# Mutating a nanobody against a Myxococcota lipoprotein

Target lipoprotein (possibly a single domain of it): MKLGLFVLLVACGGKQTTSPTSGSDDPPGPVKDTRTELEKRRDVACEAVGKKLTACALDDAKKDLAAGKVTQKEFDLNTTSDVLAKHTAEWMKVCGDYGSSRRVRVLEVCVKEETECGPLGDCLTHLNDKPGN

Starting nanobody (VHH): QVQLVESGGGSVQAGGSLRLSCAASGYVRPLAMMAWFRQAPGKGDERVAVILHNNTFGNYADSVKGRFTISQDNAKNTVYLQMNSLKPEDTALYYCASHINKPNHMGAPNWGQGTQVTVSS

The two are predicted to dock like this:
């Protein structure tokens, strides 16, 4: 009696796995990508820019260490892989605000044409240009 | 722990200028994006400006583009917000953060107490 009731409760869990509701046994369908084609281009360009900006920030931190502006301990704590990844991720949130075709083209051109950190940054200032030019 | 202290707020007539300062303790800045936020009375937080790549590039809210400039002085461990052509709508508590995410994220609230800016018409 008690053992049968306990087994019946486990069997109820098993019944939920039996197939009368055939669609419910499958995992949910894949998450749809609802982004426009411009948004997809933006996100690709943003990621490419972000990786370069993070590399530039790391290079600046290395210069600060070499110049004695920070200790080795401070440098090590602030240049871990997690910190680098966070820097790129924070950029992606800022970069997600650039929704116009002009700004996406600025991102694409800057990341393609500029190999040095200073010129890359100067190029990216065009993201702040007023619309209508 | 990082500590951020804002200063330079005050009262000014419309069309005036103010320069806010954010002094940071500790070394965070090449790899932490510094930002200014504001909270107007009865409104939520607005990210006003983000400093990107050692003063080379800043990102700005549309409401302040062309009027506000974010910059930093690494030798003083300080971030600035130059505010020109001030409007009454700019009246808010201004505070800085060492990460661009909103306050309350990740349990790492790297922001200051804020400095009040009041712009009278």
């Amino acid at each position: 009696m008690k053992l049968g009731l306990f087994v019946l409760l486990v069997a109820c869990g098993g019944k939920q796995t039996t197939s009368p509701t055939s669609g419910s046994d499958d995992p949910p369908g894949p998450v749809k990508d609802t982004r426009t084609e411009l948004e997809k281009r933006r996100d690709v360009a943003c990621e490419a820019v972000g990786k370069k900006l993070t590399a530039c920030a790391l290079d600046d931190a290395k210069k600060d260490l070499a110049a004695g502006k920070v200790t080795q301990k401070e440098f090590d704590l602030n240049t871990t892989s997690d910190v680098l990844a966070k820097h790129t991720a924070e950029w992606m949130k800022v970069c997600g605000d650039y929704g116009s075709s002009r700004r996406v083209r600025v991102l694409e051109v800057c990341v393609k044409e500029e190999t040095e950190c200073g010129p890359l940054g100067d190029c990216l200032t065009h993201l702040n240009d007023k619309p209508g030019n | 722990q990082v500590q951020l202290v804002e200063s330079g707020g005050g009262s000014v007539q419309a069309g005036g200028s103010l320069r806010l300062s954010c002094a940071a303790s500790g070394y965070v800045r090449p790899l932490a994006m510094m930002a200014w936020f504001r909270q107007a009375p009865g409104k939520g937080d607005e990210r006003v400006a983000v400093i990107l790549h050692n003063n080379t590039f800043g990102n700005y809210a549309d409401s302040v583009k062309g009027r506000f400039t974010i910059s930093q002085d690494n030798a003083k461990n300080t971030v600035y917000l130059q505010m020109n052509s001030l409007k009454p709508e700019d009246t808010a508590l201004y505070y800085c953060a060492s990460h661009i995410n909103k306050p309350n994220h990740m349990g790492a609230p790297n922001w200051g107490q804020g400095t009040q800016v009041t712009v009278s018409s």

The site was mostly helical. It included nonpolar target residues such as Ala57, Trp91, Val94, Leu124 and Leu127, alongside the acidic Asp60, Asp64, Glu90 and Asp97. The starting binder reached it with all three CDR loops and some framework residues. Numbering is sequential along each chain and follows no antibody scheme.

All structures and outcomes here were predicted computationally, and none was tested by experiment. At each step, a script mutated the incumbent, meaning the best design so far.

## 1. Tyr27Leu and His99Lys

With Tyr27Leu in CDR1 and His99Lys in CDR3, the nanobody was predicted to bind more weakly than the starting design. Tyr27 had hydrogen-bonded to target Asp64 and rested against Val70 and Asn78. Binder His99 had touched target Lys86 and hydrogen-bonded to Glu90. Leucine cannot supply the tyrosine's hydrogen bond, but the variant could not be placed reliably, and neither mutation could be singled out. Both were dropped.

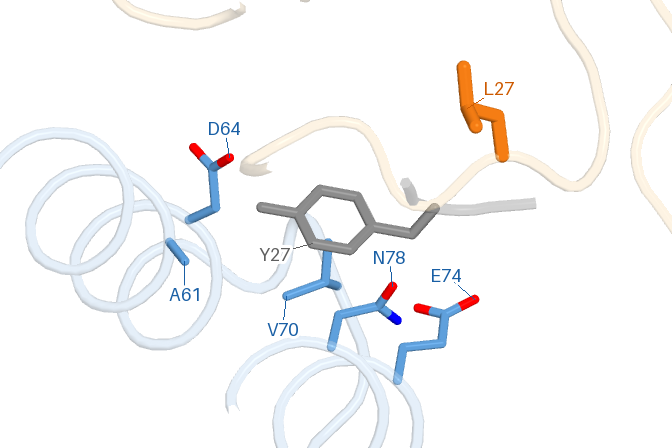
Tyr27Leu, with the old side chain in gray, the new one in orange and target residues, including Asp64, Val70 and Asn78, in blue. Here and below, any dashes link polar atoms that lie close in one sampled model; the text goes by what most predictions agree on, which may be fewer bonds.

## 2. Met33Asn and Ile100Arg

Met33Asn in CDR1 and Ile100Arg in CDR3 gave a variant predicted to bind far more weakly, and it was discarded. Met33 had lain against target His87, Glu90 and Trp91, and binder Ile100 against target Glu90 and Val94. No dependable complex emerged. Replacing both hydrophobic side chains with polar ones may have undone the packing along this helix.

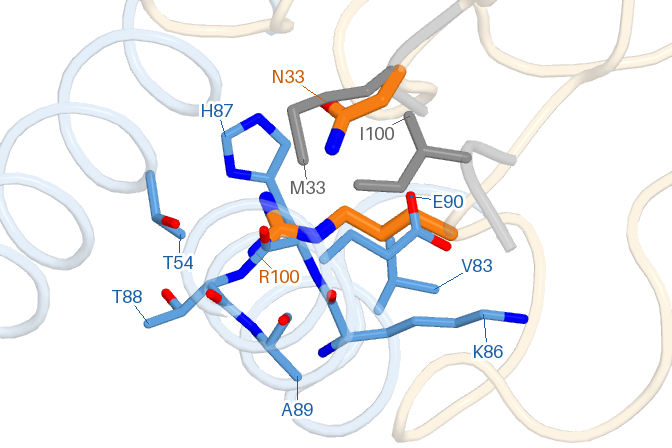
Ile100Arg and Met33Asn, laid onto the earlier design's pose near target Lys86, His87 and Glu90.

## 3. Asn101Trp

The CDR3 mutant Asn101Trp was predicted to bind more weakly and was not kept. Asn101 had touched target Lys93. The bulky indole may have been hard to accommodate, although the variant's placement was too uncertain to show a cause.

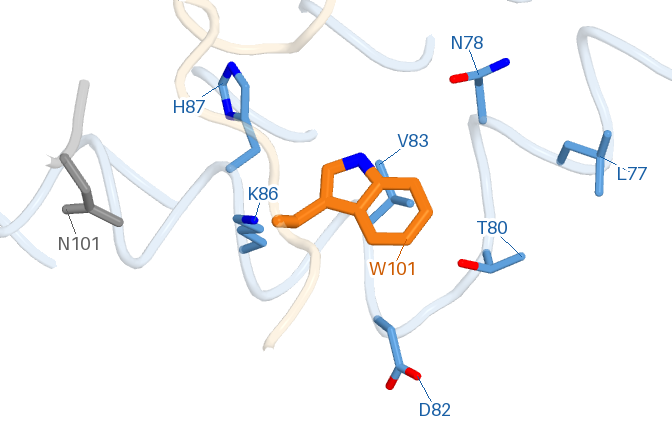
Asn101Trp, overlaid on the earlier pose with target Asn78, Val83, Lys86 and His87.

## 4. Phe57Asn

After Phe57Asn in CDR2, the binder was predicted to bind much more weakly, so the incumbent stayed. The phenyl ring had sat among target Trp91, Leu124, Thr125 and Leu127. A small polar amide probably could not cover this largely hydrophobic patch, and the variant had no convincing binding mode.

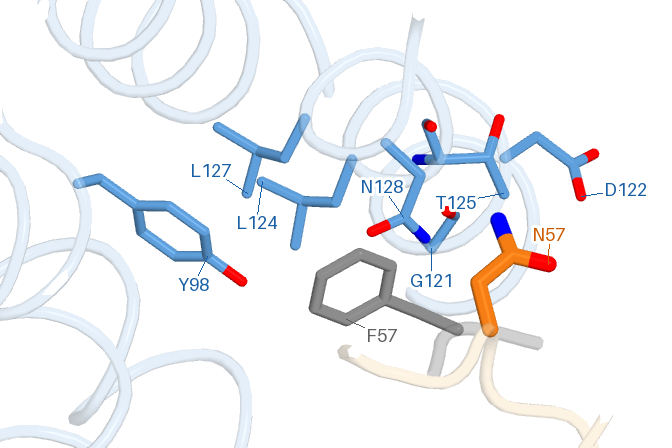
Phe57Asn, laid onto the earlier pose beside target Leu124, Thr125 and Leu127.

## 5. Tyr27Asp

Tyr27Asp was also predicted to bind far more weakly and was dropped. It removed the ring that had met target Val70 and Asn78, and put a carboxylate where the binder had hydrogen-bonded to target Asp64. Lost packing and charge repulsion were plausible causes, though no reliable structure was available to confirm them.

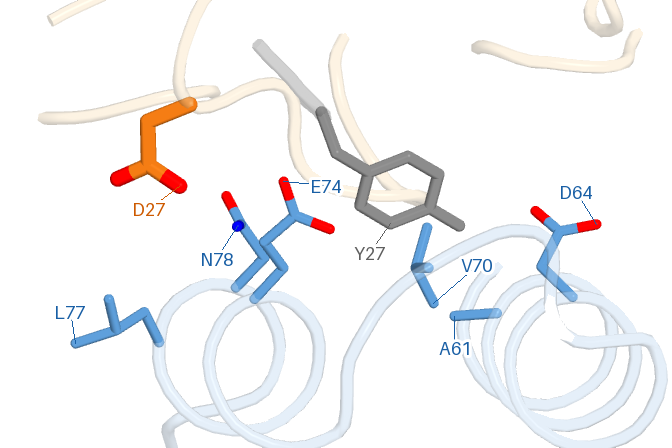
Tyr27Asp, overlaid on the earlier pose near target Asp64, Val70 and Glu74.

## 6. His99Leu

His99Leu was predicted to bind more tightly and became the incumbent. Leucine stayed against target Glu90 without the histidine's hydrogen bond, and touched target Phe6 in place of Lys86. Next door, binder Ile100 left target Val94 and gained Lys86 and His87, while binder Asn101 lost target Lys93. The hydrogen bond thus appeared dispensable, perhaps because CDR3 settled more favorably against the helix.

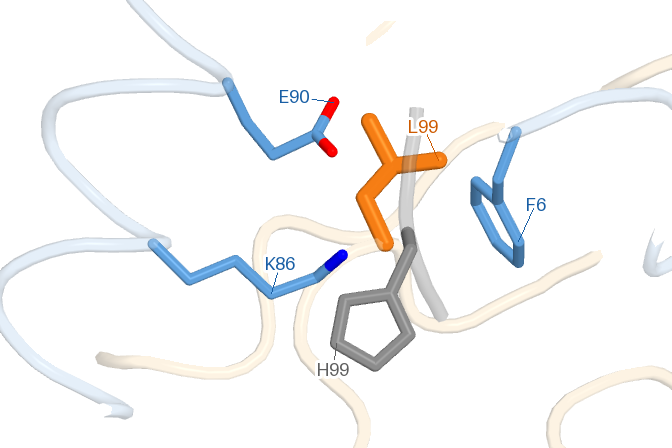
His99Leu with target Phe6, Lys86 and Glu90.

## 7. Pro30Phe and Pro109Tyr

Adding Pro30Phe in CDR1 and Pro109Tyr in CDR3 produced a design predicted to bind much more weakly than the new incumbent. Pro30 had fitted against target Ala57, Asp60 and Ala61, whereas phenylalanine met Ala61 and Val70. Binder position 109, previously without a lasting contact, gained a hydrogen bond to target Glu90. However, the binder shifted and its Leu31 lost target His87. Added bulk or the loss of either rigid proline could have been responsible. Neither mutation was kept.

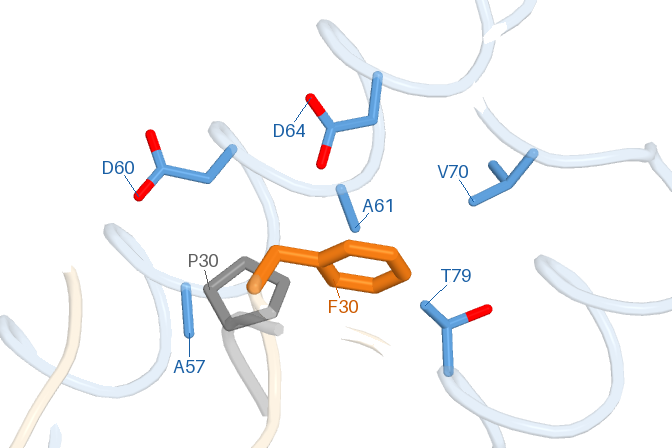
Pro30Phe with target Ala57, Asp60, Ala61 and Val70.

## 8. Leu52Arg and Ser98Pro

The pairing of Leu52Arg in CDR2 with Ser98Pro in CDR3 was predicted to bind far more weakly and was discarded. Leu52 had rested on target Trp91 and Val94, while binder Ser98 had made no consistent contact. Arginine may have brought charge onto a nonpolar surface, or proline may have distorted CDR3. The resulting complex was too uncertain to interpret.

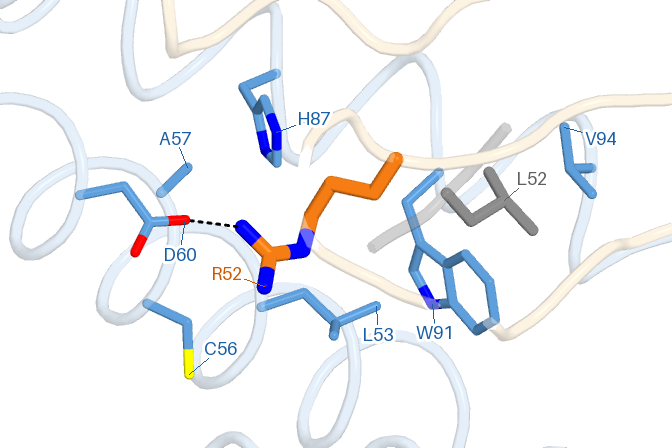
Leu52Arg with target Leu53, Asp60, Trp91 and Val94.

## 9. Ile100Asp

With Ile100Asp, the nanobody was predicted to bind much more weakly, so isoleucine stayed. It had packed along target Lys86, His87 and Glu90, but aspartate only grazed Lys86. The likely costs were lost nonpolar surface and a negative charge near target Glu90. New packing between binder Asn59 and target Tyr98 did not compensate.

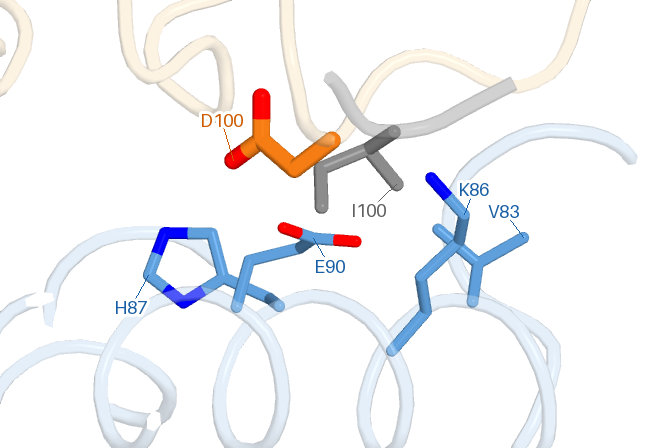
Ile100Asp with target Val83, Lys86, His87 and Glu90.

## 10. Leu52Gly

Leu52Gly was predicted to bind more weakly and was not carried forward. Without a side chain, the position lost target Trp91 and Val94. The binder moved, and its His53 gained target Ala57 and a hydrogen bond to Asp60, while its Phe57 came away from target Leu124, Thr125 and Leu127. This suggested that Leu52 helped seat CDR2 as well as making contacts of its own.

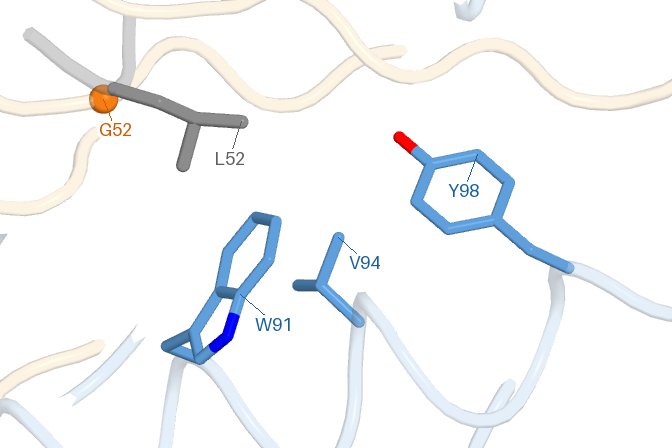
Leu52Gly with target Trp91, Val94 and Tyr98.

## 11. Arg29Gly and Met33Ala

Carrying Arg29Gly and Met33Ala, both in CDR1, the binder was predicted to bind more tightly and replaced the incumbent. Position 29 had no stable target contact before or after. Ala33 only brushed target Glu90, where methionine had covered His87, Glu90 and Trp91.

As the pose changed, binder Arg47 moved its salt bridge from target Asp97 to Glu90 and approached the like-charged Lys93. Binder Phe57 traded target Thr125 for Asn128, and binder Gly58 lost its backbone hydrogen bond to that asparagine. These contacts did not readily explain the gain.

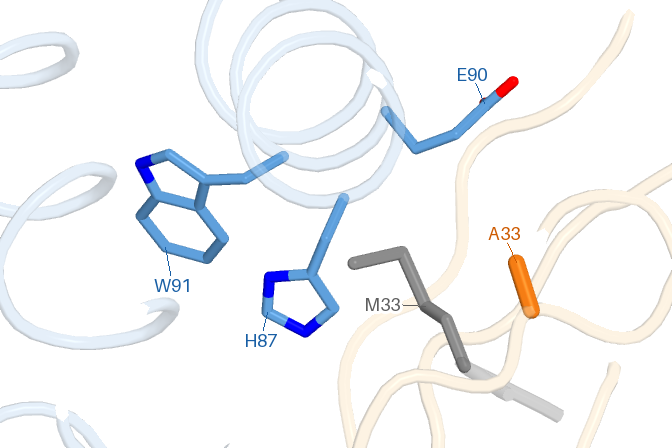
Met33Ala with target His87, Glu90 and Trp91.

## 12. Ala33Met

The reversion Ala33Met was predicted to bind more tightly still and became the incumbent, with Gly29 and Leu99 retained. Methionine again lay against target His87 and Glu90, probably filling space that alanine had left. The binder shifted, its Arg47 returned to target Asp97, away from Lys93, and its His53 gained a hydrogen bond to the backbone of target Cys117.

This design differed from that of step 6 only by Arg29Gly, which pointed to glycine as the useful mutation in step 11. It may have helped indirectly, by letting CDR1 adopt a different backbone shape.

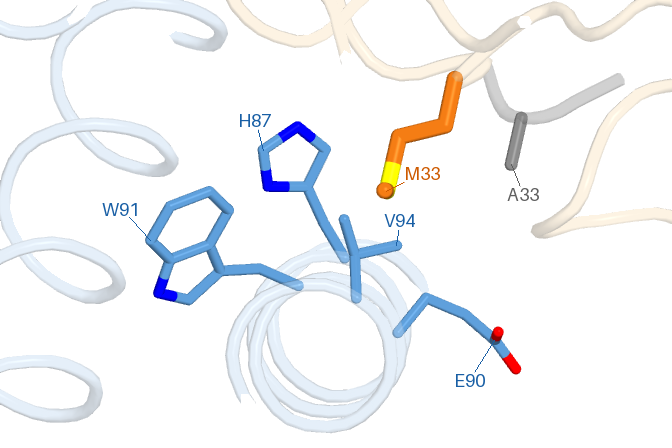
Ala33Met with target His87, Glu90, Trp91 and Val94.

## 13. Phe57Asp

Phe57Asp gave a binder predicted to bind far more weakly, and it was dropped. In the incumbent, the ring had contacted target Trp91, Gly121, Leu124, Thr125 and Leu127. The variant found no reliable position, consistent with lost packing and the cost of burying a charge against hydrophobic residues.

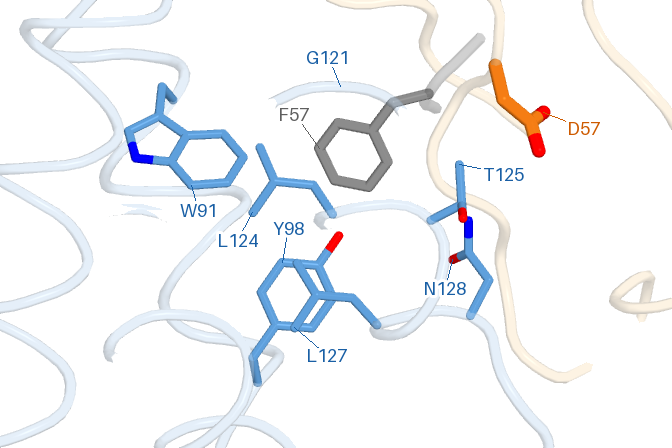
Phe57Asp, laid onto the earlier pose among target Trp91, Leu124 and Leu127.

## 14. Leu31Lys and Thr56Met

When Leu31Lys in CDR1 was combined with Thr56Met in CDR2, the design was predicted to bind much more weakly. Leu31 had nestled among target Ala57, Thr79, Leu84 and His87. Lysine instead formed a salt bridge with target Asp64, which lost its hydrogen bond to binder Tyr27. Binder Met56 kept the threonine's contact with target Gly121 but not Asp122.

The pose also shifted, and binder His53 hydrogen-bonded to target Asp60 in place of Cys117. The salt bridge probably did not repay the lost leucine packing, though Thr56Met may have contributed. Both were discarded.

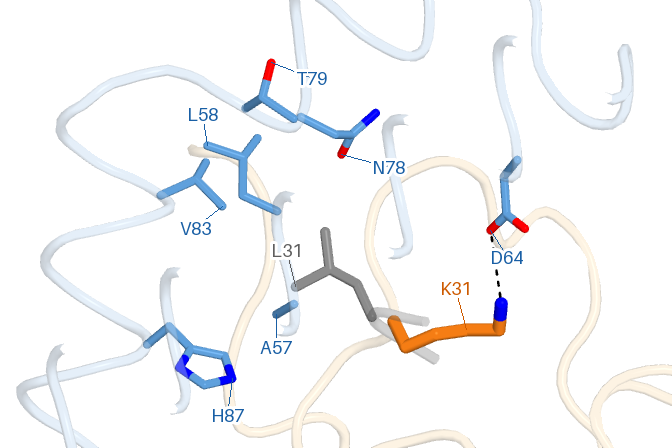
Leu31Lys with target Ala57, Asp64, Thr79 and His87.

## 15. Phe57Ser

Phe57Ser was predicted to bind far more weakly, leaving the incumbent unchanged. Serine is uncharged, but it was presumably too small and polar to replace the ring against target Trp91, Leu124 and Leu127. As with asparagine and aspartate here, no trustworthy complex formed, suggesting that lost hydrophobic bulk was the shared problem.

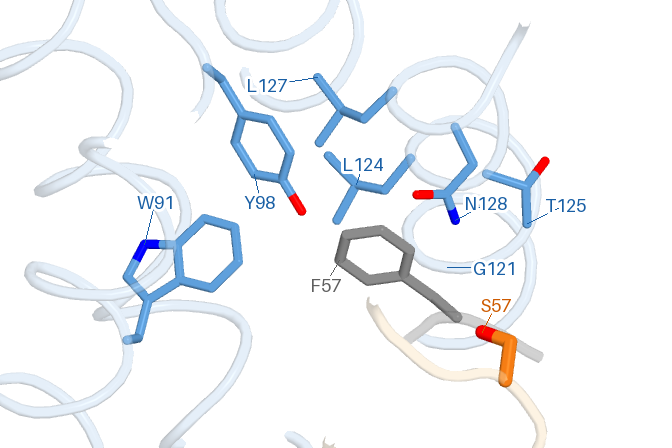
Phe57Ser, overlaid on the earlier pose with target Trp91, Leu124 and Leu127.

## 16. Tyr27Phe and Gly58Arg

The variant with Tyr27Phe in CDR1 and Gly58Arg in CDR2 was predicted to bind much more weakly and was not kept. Phenylalanine retained target Val70 and reached Glu74 and Asn78, but lacked the hydroxyl to bond with Asp64. Binder Arg58 preserved the backbone hydrogen bond to target Asn128. Elsewhere, binder His53 lost target Cys117, and binder Met33 exchanged target His87 for Trp91. Either the missing hydroxyl or the added bulk and charge in CDR2 could have caused the decline.

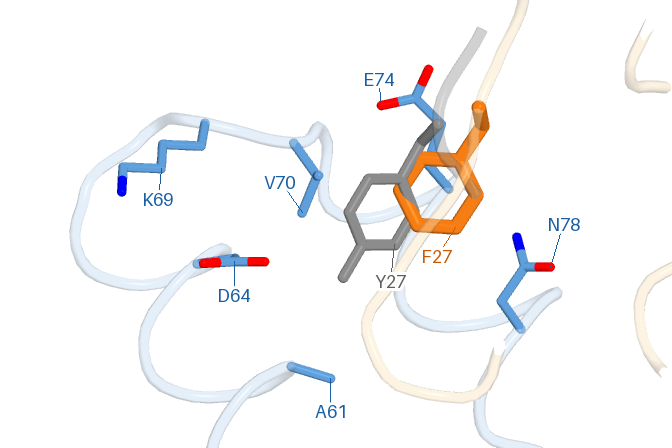
Tyr27Phe with target Asp64, Val70, Glu74 and Asn78.

## The final design

Best sequence overall: QVQLVESGGGSVQAGGSLRLSCAASGYVGPLAMMAWFRQAPGKGDERVAVILHNNTFGNYADSVKGRFTISQDNAKNTVYLQMNSLKPEDTALYYCASLINKPNHMGAPNWGQGTQVTVSS

The incumbent from step 12 differed from the start by Arg29Gly and His99Leu. It was predicted to bind far more tightly than the starting nanobody, and its interface was modelled with confidence.

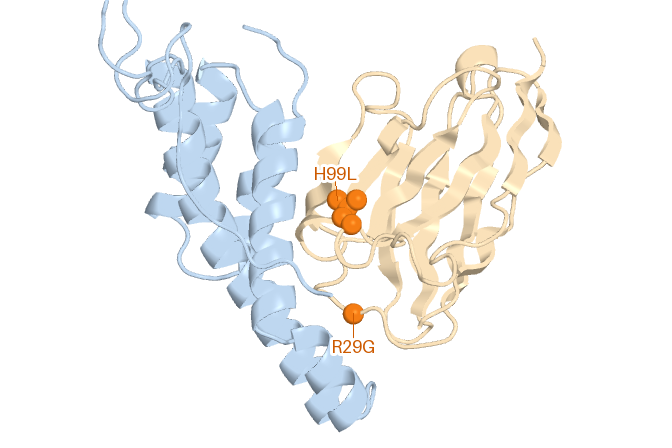
The final complex, with the target in pale blue, the binder in pale orange and the Arg29Gly and His99Leu sites as orange spheres.

## What the predictions favored

The predictions favored hydrophobic side chains against this target's helices. The clearest case was binder Phe57 on the patch around target Trp91, Leu124 and Leu127. Single mutations also supported binder Leu52 on target Trp91 and Val94, and binder Met33, Leu99 and Ile100 along the target stretch from Lys86 to Glu90. Support for binder Pro30 and Leu31 came only from paired mutations.

Around this packing, the preferred design had Tyr27 hydrogen-bonded to target Asp64, His53 bonded to the backbone of target Cys117, and Arg47 paired with target Asp97. Glycine was favored over arginine at binder position 29, despite making no lasting contact.

The changes to avoid were polar or charged replacements for the binder's packing residues, especially at 57 and 100, along with aspartate at 27, glycine at 52 and tryptophan at 101. Variants that gained a hydrogen bond or salt bridge while giving up established packing were usually predicted to bind more weakly.